Interviewer: The target is a bacterial phosphoribosyltransferase domain-containing protein: MHRKTYTLEIAGLRRELPIVDIAPGLSIASFVMLGDTRLVEAAADAISGHPDFPRNTVEYLVCPEAKAIPLTHALAVRLGLDYVVLRKNEKAYMRNHIIEPTKSITTEKEQHLVLDGPDKEKLAGKRVCIVDDVVSTGGSLRSIEALLEKIGCTVAAKAAVLLEDAGHDGSGLIYLDRLPVFRG

The starting design is a 90-residue minibinder: QSSSSSSSRQRERVMEMAEELIEYVARFLAENSIEGMDELTLDIIEEYFEDYLEYFADDDSEDAKRIKRRLRAALREFRQRRAEAARRKR

The two are predicted to dock like this:
């Protein structure tokens, strides 16, 4: 199948996503909301209005940097909440290939996600919603969930714009649509 | 309903995709320079390595340990080649 773009219809908008080869016979549709104000606003409306979203029990939103930040901010405005951004540590990424756990301020010994002390104190014992733009296998989502559980959070919800057909079955995830993976 | 549990089928699918990504990147780096790929594609490839590594992070089975070692090695080489290519463009 020779496609240059995938047409996504989501939250009342239409977007052409570039199809990117990540291996011979394996391609994905690239979804990027950065700079797309209308799409970010529409996705935040749809997620905050989603029937499964637990509006009355979430105290903070949490997202990884950087691509999910605009969505998380837009969602936070609609919910009247603050949010925390998990930072990536590029050095920890490189050291994981050396097979030596690294010590970090508040984070996973083998992971690259960093939560500093003040943000850890804000979140401790809180009910949170994890926000991301696309969930693929769910590995990154599980890593965030594990970090938050270590500091005593309750993960009351997990939300994304798209669920890619790459491993995660959608259980426990609020999402607006699926995104195909192209094989062959 | 399904002929196998959904998590078992998902794990097989992810294992296959991870192996395909590793093999593709290894062949590409052996035959070519990274300068021929646009930055969006390079970013996406790294994100898939990271997601697959996280998917198997708590899996202590022997096949998961093997795939994690291979993913880490491939990602490390890929990042080194990206950094080298970036310096040459300056």
């Amino acid at each position: 199948m020779h496609r240059k773009t995938y047409t996504l219809e989501i939250a009342g908008l239409r977007r052409e996503l570039p199809i990117v080869d990540i291996a011979p016979g394996l391609s994905i549709a690239s979804f990027v909301m950065l700079g797309d104000t209308r799409l970010v606003e529409a996705a935040a409306d749809a997620i905050s209005g989603h029937p499964d979203f637990p509006r009355n029990t979430v105290e903070y939103l949490v997202c990884p940097e950087a691509k999910a930040i605009p969505l998380t901010h837009a969602l936070a405005v609609r919910l009247g909440l603050d949010y925390v951004v998990l930072r990536k540590n590029e050095k920890a990424y490189m050291r994981n290939h050396i097979i030596e756990p690294t010590k970090s301020i508040t984070t996973e010994k083998e992971q690259h996600l960093v939560l500093d002390g003040p943000d850890k104190e804000k979140l401790a014992g809180k009910r949170v919603c994890i926000v991301d733009d696309v969930v693929s296998t769910g590995g990154s989502l599980r890593s965030i969930e594990a970090l938050l559980e270590k500091i005593g959070c309750t993960v009351a919800a997990k939300a994304a714009v798209l669920l890619e057909d790459a491993g995660h079955d959608g259980s426990g995830l609020i999402y607006l649509d699926r995104l195909p993976v192209f094989r062959g | 309903q399904s002929s196998s549990s959904s998590s078992s089928r998902q794990r097989e699918r992810v294992m296959e995709m991870a192996e395909e990504l590793i093999e593709y990147v290894a062949r590409f780096l052996a035959e070519n320079s990274i300068e021929g790929m646009d930055e969006l594609t390079l970013d996406i490839i790294e994100e898939y390595f990271e997601d697959y590594l996280e998917y198997f992070a708590d899996d202590d089975s022997e096949d998961a340990k093997r795939i994690k070692r291979r993913l880490r090695a491939a990602l490390r080489e890929f990042r080194q080649r990206r950094a080298e290519a970036a310096r040459r463009k300056r």

Where do they meet?

Designer: Binder helices 1 and 2 cover the target's hydrophobic strand residues Val20, Ile22 and Ile28 and its loop around Thr137, with charged residues nearby. Every structure and outcome here is computed, not measured.

Interviewer: The first step changes leucine 21 to methionine, tyrosine 24 to serine, tyrosine 48 to leucine and arginine 76 to lysine. Would the binder lose grip?

Designer: No, its predicted grip stays about the same, so we keep the parent sequence, our best so far. On helix 2, Leu48 loses tyrosine's hydrogen bond to target Glu164, and on helix 1, Ser24 covers less surface. The contacts don't explain why this is tolerated.

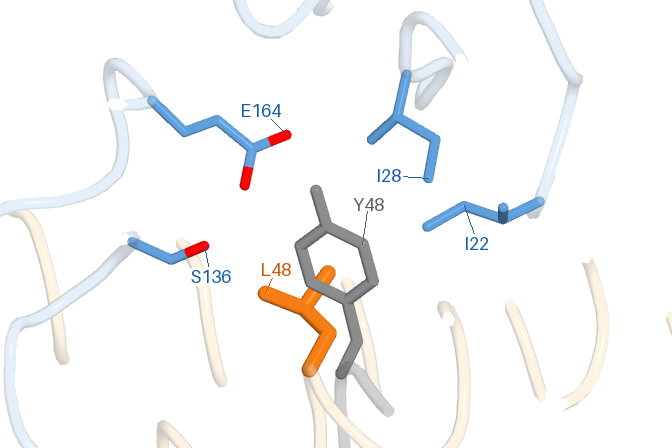
Tyrosine 48 (old, gray) to leucine (new, orange), with target Ile22, Ile28, Ser136 and Glu164 in blue. These views use one predicted model apiece and draw its polar contacts as dashes; the text goes by what most predictions agree on, which may be fewer bonds.

Interviewer: What is the net effect of tyrosine 48 to lysine?

Designer: A large predicted gain, making this the parent sequence. Like tyrosine, lysine lies against target Ile22 and Ile28, but it forms a salt bridge with Glu164 and a hydrogen bond to Ser136. A greasy stem with a positive tip probably suits this boundary between hydrophobic and acidic surface.

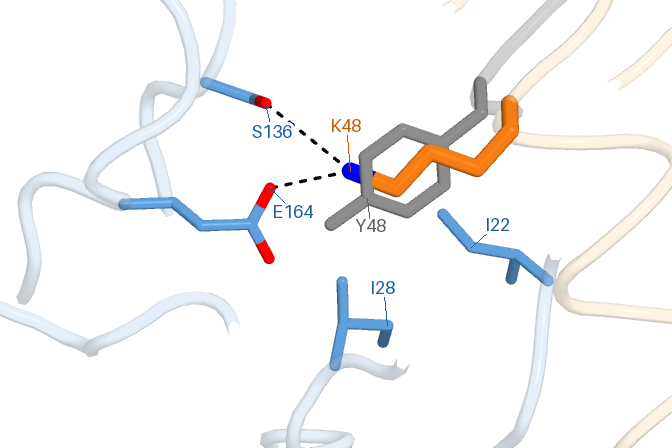
Tyrosine 48 to lysine, with target Ile22, Ile28, Ser136 and Glu164.

Interviewer: Does tyrosine 55 to phenylalanine damage the interface?

Designer: No, predicted binding holds, and the parent sequence stays. Either ring on helix 2 rests on target Thr137, and the hydrogen bond to Arg142 uses the binder's backbone, so the hydroxyl seems dispensable.

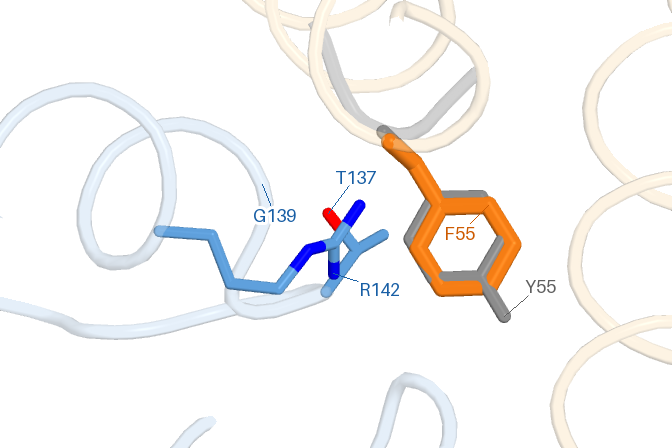
Tyrosine 55 to phenylalanine, with target Thr137, Gly139 and Arg142.

Interviewer: Take isoleucine 44 to valine, leucine 53 to glutamine, tyrosine 55 to phenylalanine and lysine 68 to arginine. Gain or loss?

Designer: A predicted gain, and all four enter the parent sequence. The smaller Val44 on helix 2 still meets target Val20 and Ile28, while Gln53 and Arg68 make no lasting contact. Elsewhere, binder Met17 regains target Leu26 and binder Arg72 reaches target Glu110. Phe55 alone was neutral, and no single edit can take the credit.

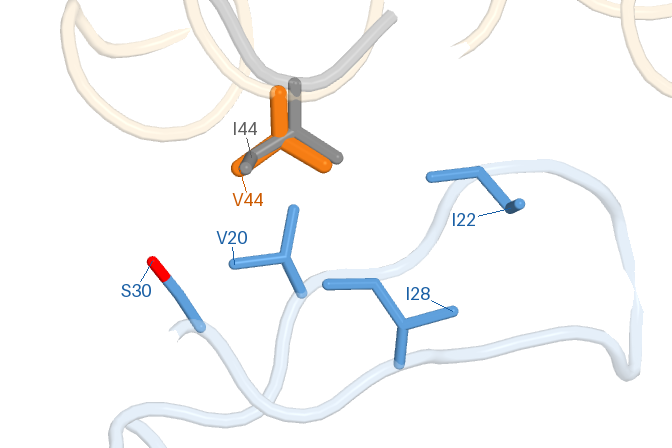
Isoleucine 44 to valine, with target Val20, Ile22, Ile28 and Ser30.

Interviewer: Which way does arginine 90 to glutamine push binding?

Designer: Nowhere much in the prediction, so it isn't kept. Neither residue at the binder's tail engages the target.

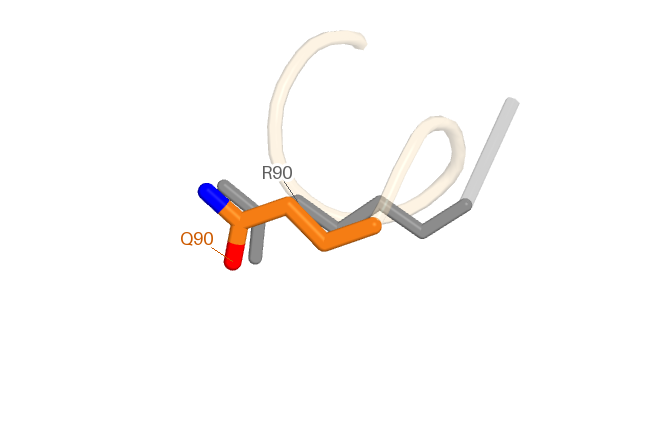
Arginine 90 to glutamine, with no target residue close enough to show.

Interviewer: Would grip loosen with glutamate 16 to lysine, tyrosine 24 to tryptophan, tyrosine 52 to methionine and glutamate 54 to methionine?

Designer: Yes, the predicted grip loosens, and the set is dropped. Trp24 keeps tyrosine's partners and Met54 adds target Leu113. But Met52 on helix 2 only grazes target Thr137, where the ring sat firmly, and binder Met17 loses target Leu26 and Ala166. Either loss could contribute.

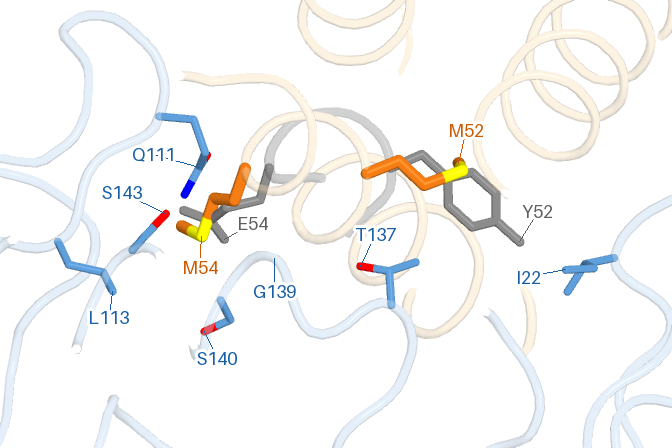
Glutamate 54 and tyrosine 52 to methionine, with target residues including Leu113, Thr137, Gly139 and Ser140.

Interviewer: What is the net effect of glutamine 10 to asparagine?

Designer: Essentially none is predicted, so Gln10 stays on helix 1. The shorter amide hydrogen-bonds to the backbone of target Gly167 instead of Thr137, apparently a fair exchange.

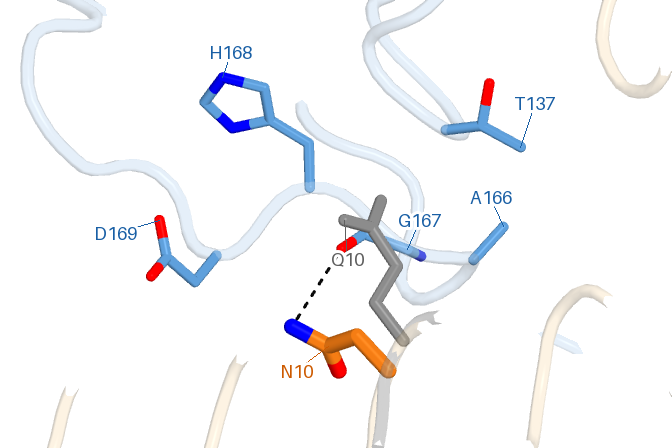
Glutamine 10 to asparagine, with target Thr137, Gly167 and His168.

Interviewer: Do glutamine 10 to tyrosine, glutamate 47 to valine, aspartate 51 to asparagine and arginine 79 to glutamate damage the interface?

Designer: Yes, predicted binding suffers badly, and they are discarded. The complex has no reliable modelled arrangement, so I can only describe what is replaced. Binder Glu47 and Arg79 paired with target Lys67 and Glu90, and binder Asp51 hydrogen-bonded to target Ser136 and Thr137. Disturbing so many polar partnerships together may be too much.

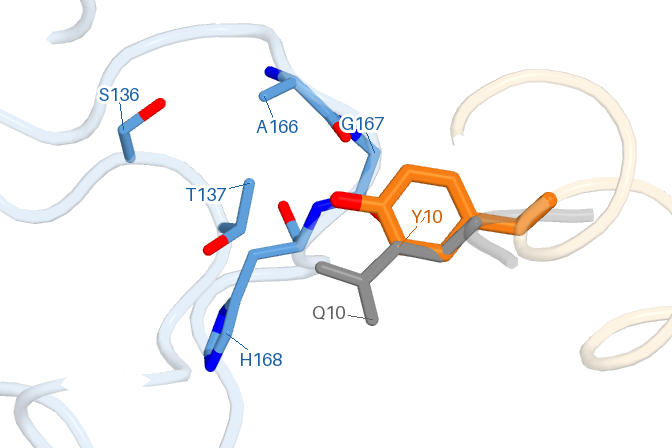
Glutamine 10 to tyrosine, laid onto the earlier design's pose, with target Thr137, Gly167 and His168.

Interviewer: Is aspartate 60 to serine a gain or a loss?

Designer: A predicted wash, and it isn't adopted. Neither side chain in this binder loop holds on to the target.

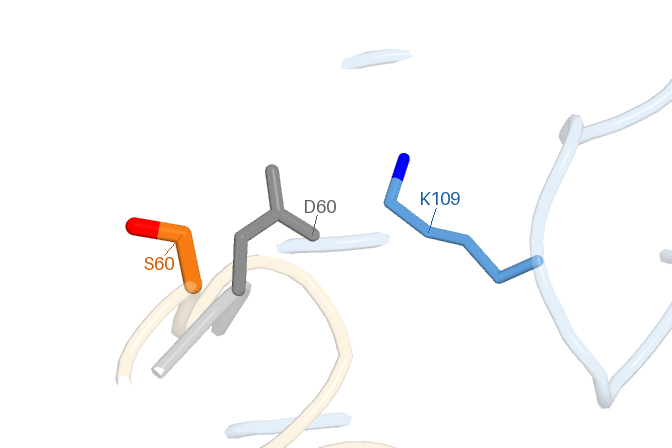
Aspartate 60 to serine, with target Lys109.

Interviewer: In which direction does glutamate 54 to alanine push binding?

Designer: Predicted binding stays put, as does the parent sequence. On helix 2, alanine keeps target Gly139 and gives up Ser140, suggesting the long acidic side chain adds little.

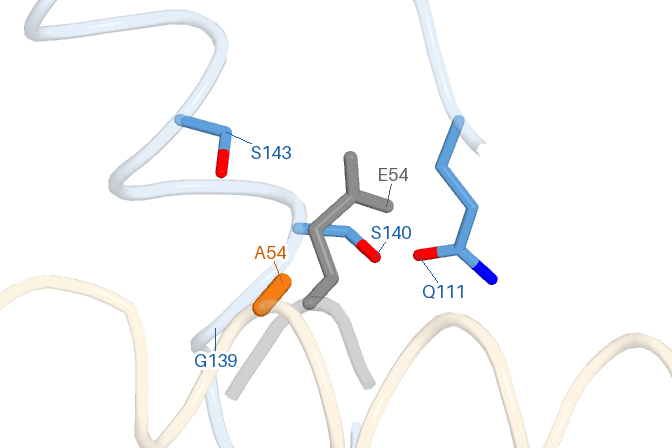
Glutamate 54 to alanine, with target Gly139 and Ser140.

Interviewer: Would the binder lose grip with arginine 13 to threonine, aspartate 60 to serine, arginine 72 to glutamine and alanine 86 to leucine?

Designer: No, the modelled grip is about the same, and nothing carries forward. Position 13 on helix 1 loses its salt bridge to target Asp165, and position 72 on helix 3 loses its bridge to target Glu110. Perhaps water competes well for these pairs. The other two positions stay clear of the target.

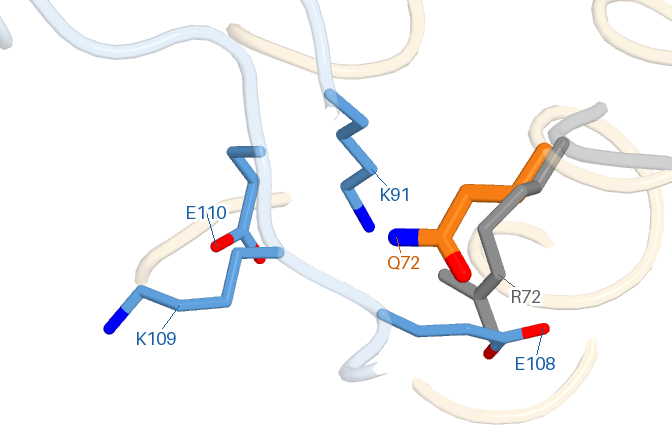
Arginine 72 to glutamine, with target Glu108, Lys109 and Glu110.

Interviewer: What is the net effect of glutamate 20 to isoleucine, leucine 21 to isoleucine, aspartate 51 to asparagine and alanine 57 to tyrosine?

Designer: A predicted net loss, so the parent sequence stands. Binder Ile20 cannot keep glutamate's salt bridge to target Arg183. Asn51 on helix 2 retains only a backbone hydrogen bond to target Thr137, losing Ser136. Ile21 still touches target Ile22 and Tyr57 gains target Ser143, so I suspect the polar losses, though neither is isolated.

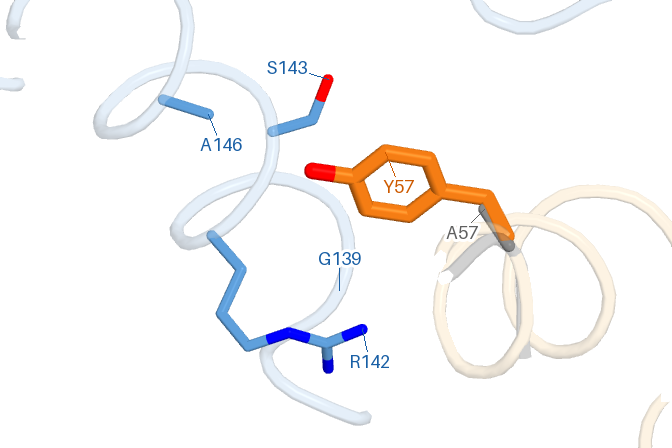
Alanine 57 to tyrosine, with target Gly139, Arg142, Ser143 and Ala146.

Interviewer: Do aspartate 38 to glycine, leucine 40 to methionine, glutamate 46 to serine and glutamate 47 to leucine harm the interface?

Designer: Yes, predicted binding suffers, and they are left out. Salt bridges to target Arg3 and Lys67 vanish with binder Asp38, in the loop before helix 2, and Glu47, within it. Met40 keeps target Pro18 and Val20 but loses Arg3. Those basic target residues plausibly want acidic partners.

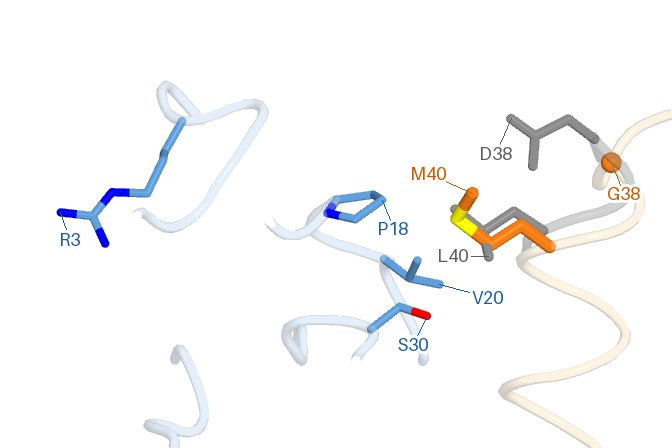
Leucine 40 to methionine and aspartate 38 to glycine, with target Arg3, Pro18 and Val20.

Interviewer: Is arginine 13 to glutamate a gain or a loss?

Designer: Seemingly neither, by the prediction, so Arg13 remains. Glutamate loses the pairing with target Asp165 and just brushes Gly167. Tolerating even a charge reversal suggests that this bridge is optional.

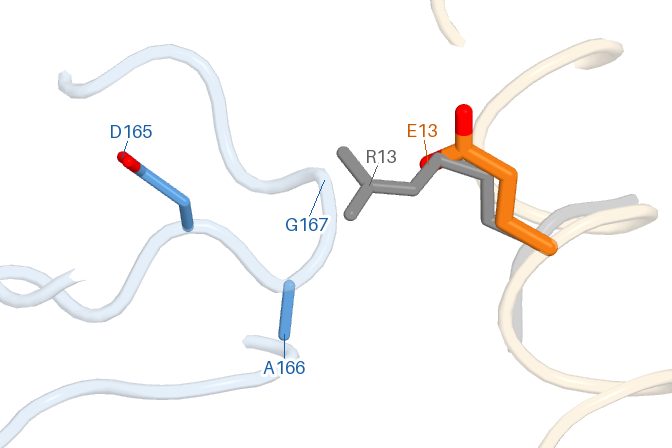
Arginine 13 to glutamate, with target Asp165, Ala166 and Gly167.

Interviewer: Which way does arginine 72 to leucine push binding?

Designer: Predicted binding hardly moves, and we keep arginine. Leucine still leans on target Glu110 without the salt bridge, so charge seems unimportant here.

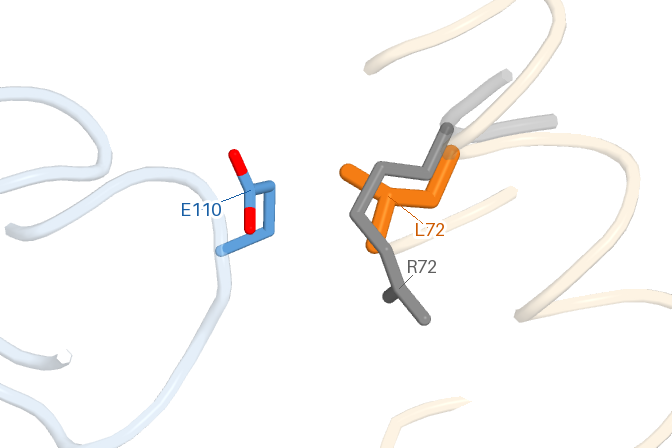
Arginine 72 to leucine, with target Glu110.

Interviewer: Would leucine 21 to phenylalanine loosen the grip?

Designer: Yes, the predicted grip loosens, so Leu21 stays on helix 1. Both residues touch target Ile22, but contacts elsewhere rearrange: binder Arg13 loses target Asp165, and binder Lys48 loses target Ser136. Those contacts also vanish in neutral variants, so they don't explain the loss. The ring may simply be too bulky.

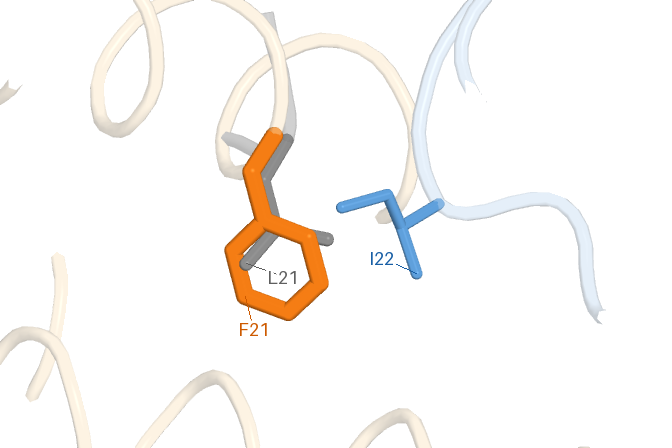
Leucine 21 to phenylalanine, with target Ile22.

Interviewer: What is the net effect of glutamine 10 to phenylalanine, methionine 17 to valine, leucine 40 to glycine and glutamate 47 to lysine?

Designer: A large predicted loss, and the set is rejected. The binder shifts on the target. Phe10 lacks glutamine's hydrogen bond, Val17 leaves target Leu26 and Ala166, and Gly40 gives up target Pro18 and Val20. Lys47 pairs with target Asp132 and Asp133 instead of Lys67. Lost hydrophobic packing and a reversed charge may together unseat the helices.

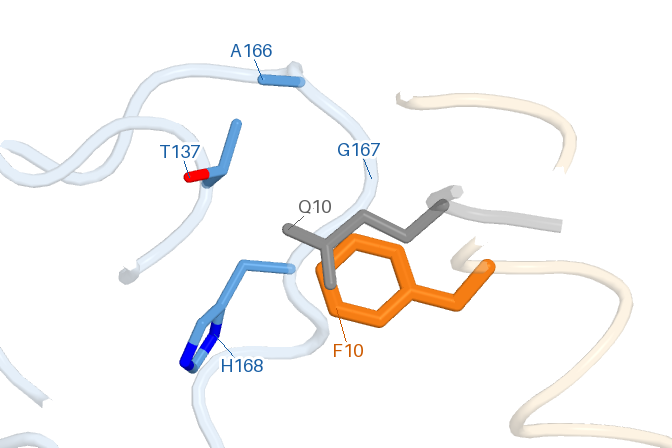
Glutamine 10 to phenylalanine, with target Thr137, Gly167 and His168.

Interviewer: Does aspartate 60 to asparagine damage the interface?

Designer: No, predicted binding holds, and the parent sequence is unchanged. Like aspartate and serine, asparagine finds no steady target partner from this loop.

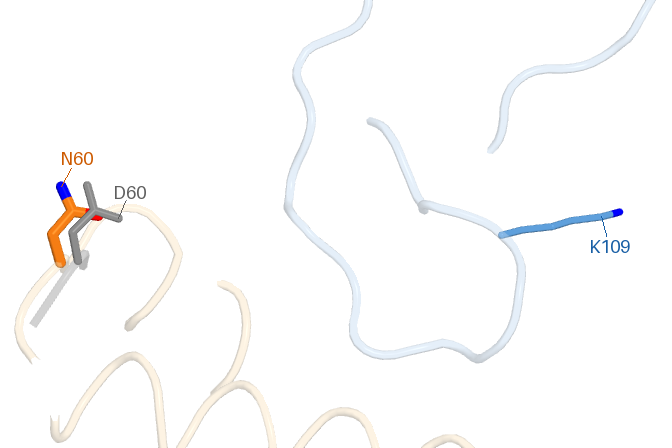
Aspartate 60 to asparagine, with target Lys109.

Interviewer: Which design comes out best?

Designer: The one carrying Val44, Lys48, Gln53, Phe55 and Arg68, predicted to bind far better than the start: QSSSSSSSRQRERVMEMAEELIEYVARFLAENSIEGMDELTLDVIEEKFEDYQEFFADDDSEDAKRIRRRLRAALREFRQRRAEAARRKR

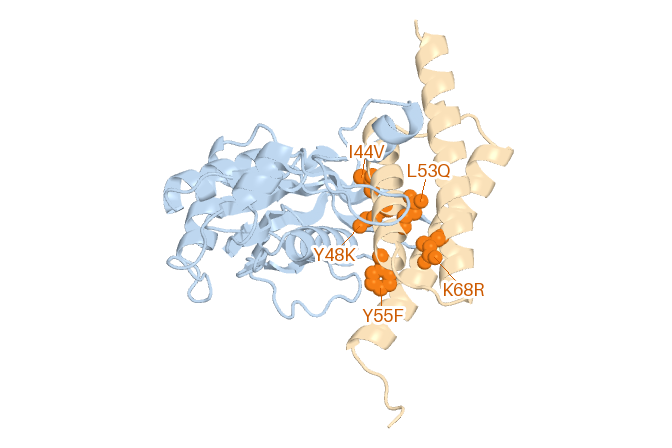
The final complex, with the target pale blue, the binder pale orange and the changed side chains as orange spheres.

Interviewer: What does this target want from a binder?

Designer: Most clearly, the predictions favor lysine at binder position 48, spanning target Ile22 and Ile28 to reach Glu164. Around it, they favor moderately sized hydrophobic residues at binder 17, 21, 40 and 44, and rings at 52 and 55 against target Thr137. They also favor an amide at binder 10, aspartate at 51, and acids at 20, 38 and 47 facing target Arg183, Arg3 and Lys67. Most of those preferences rest on combined edits, so they are less certain.

Binder positions 13, 54, 60, 72 and 90 look tolerant. The predictions argue against phenylalanine at 21, and against stripping several charged partnerships or hydrophobic contacts at once.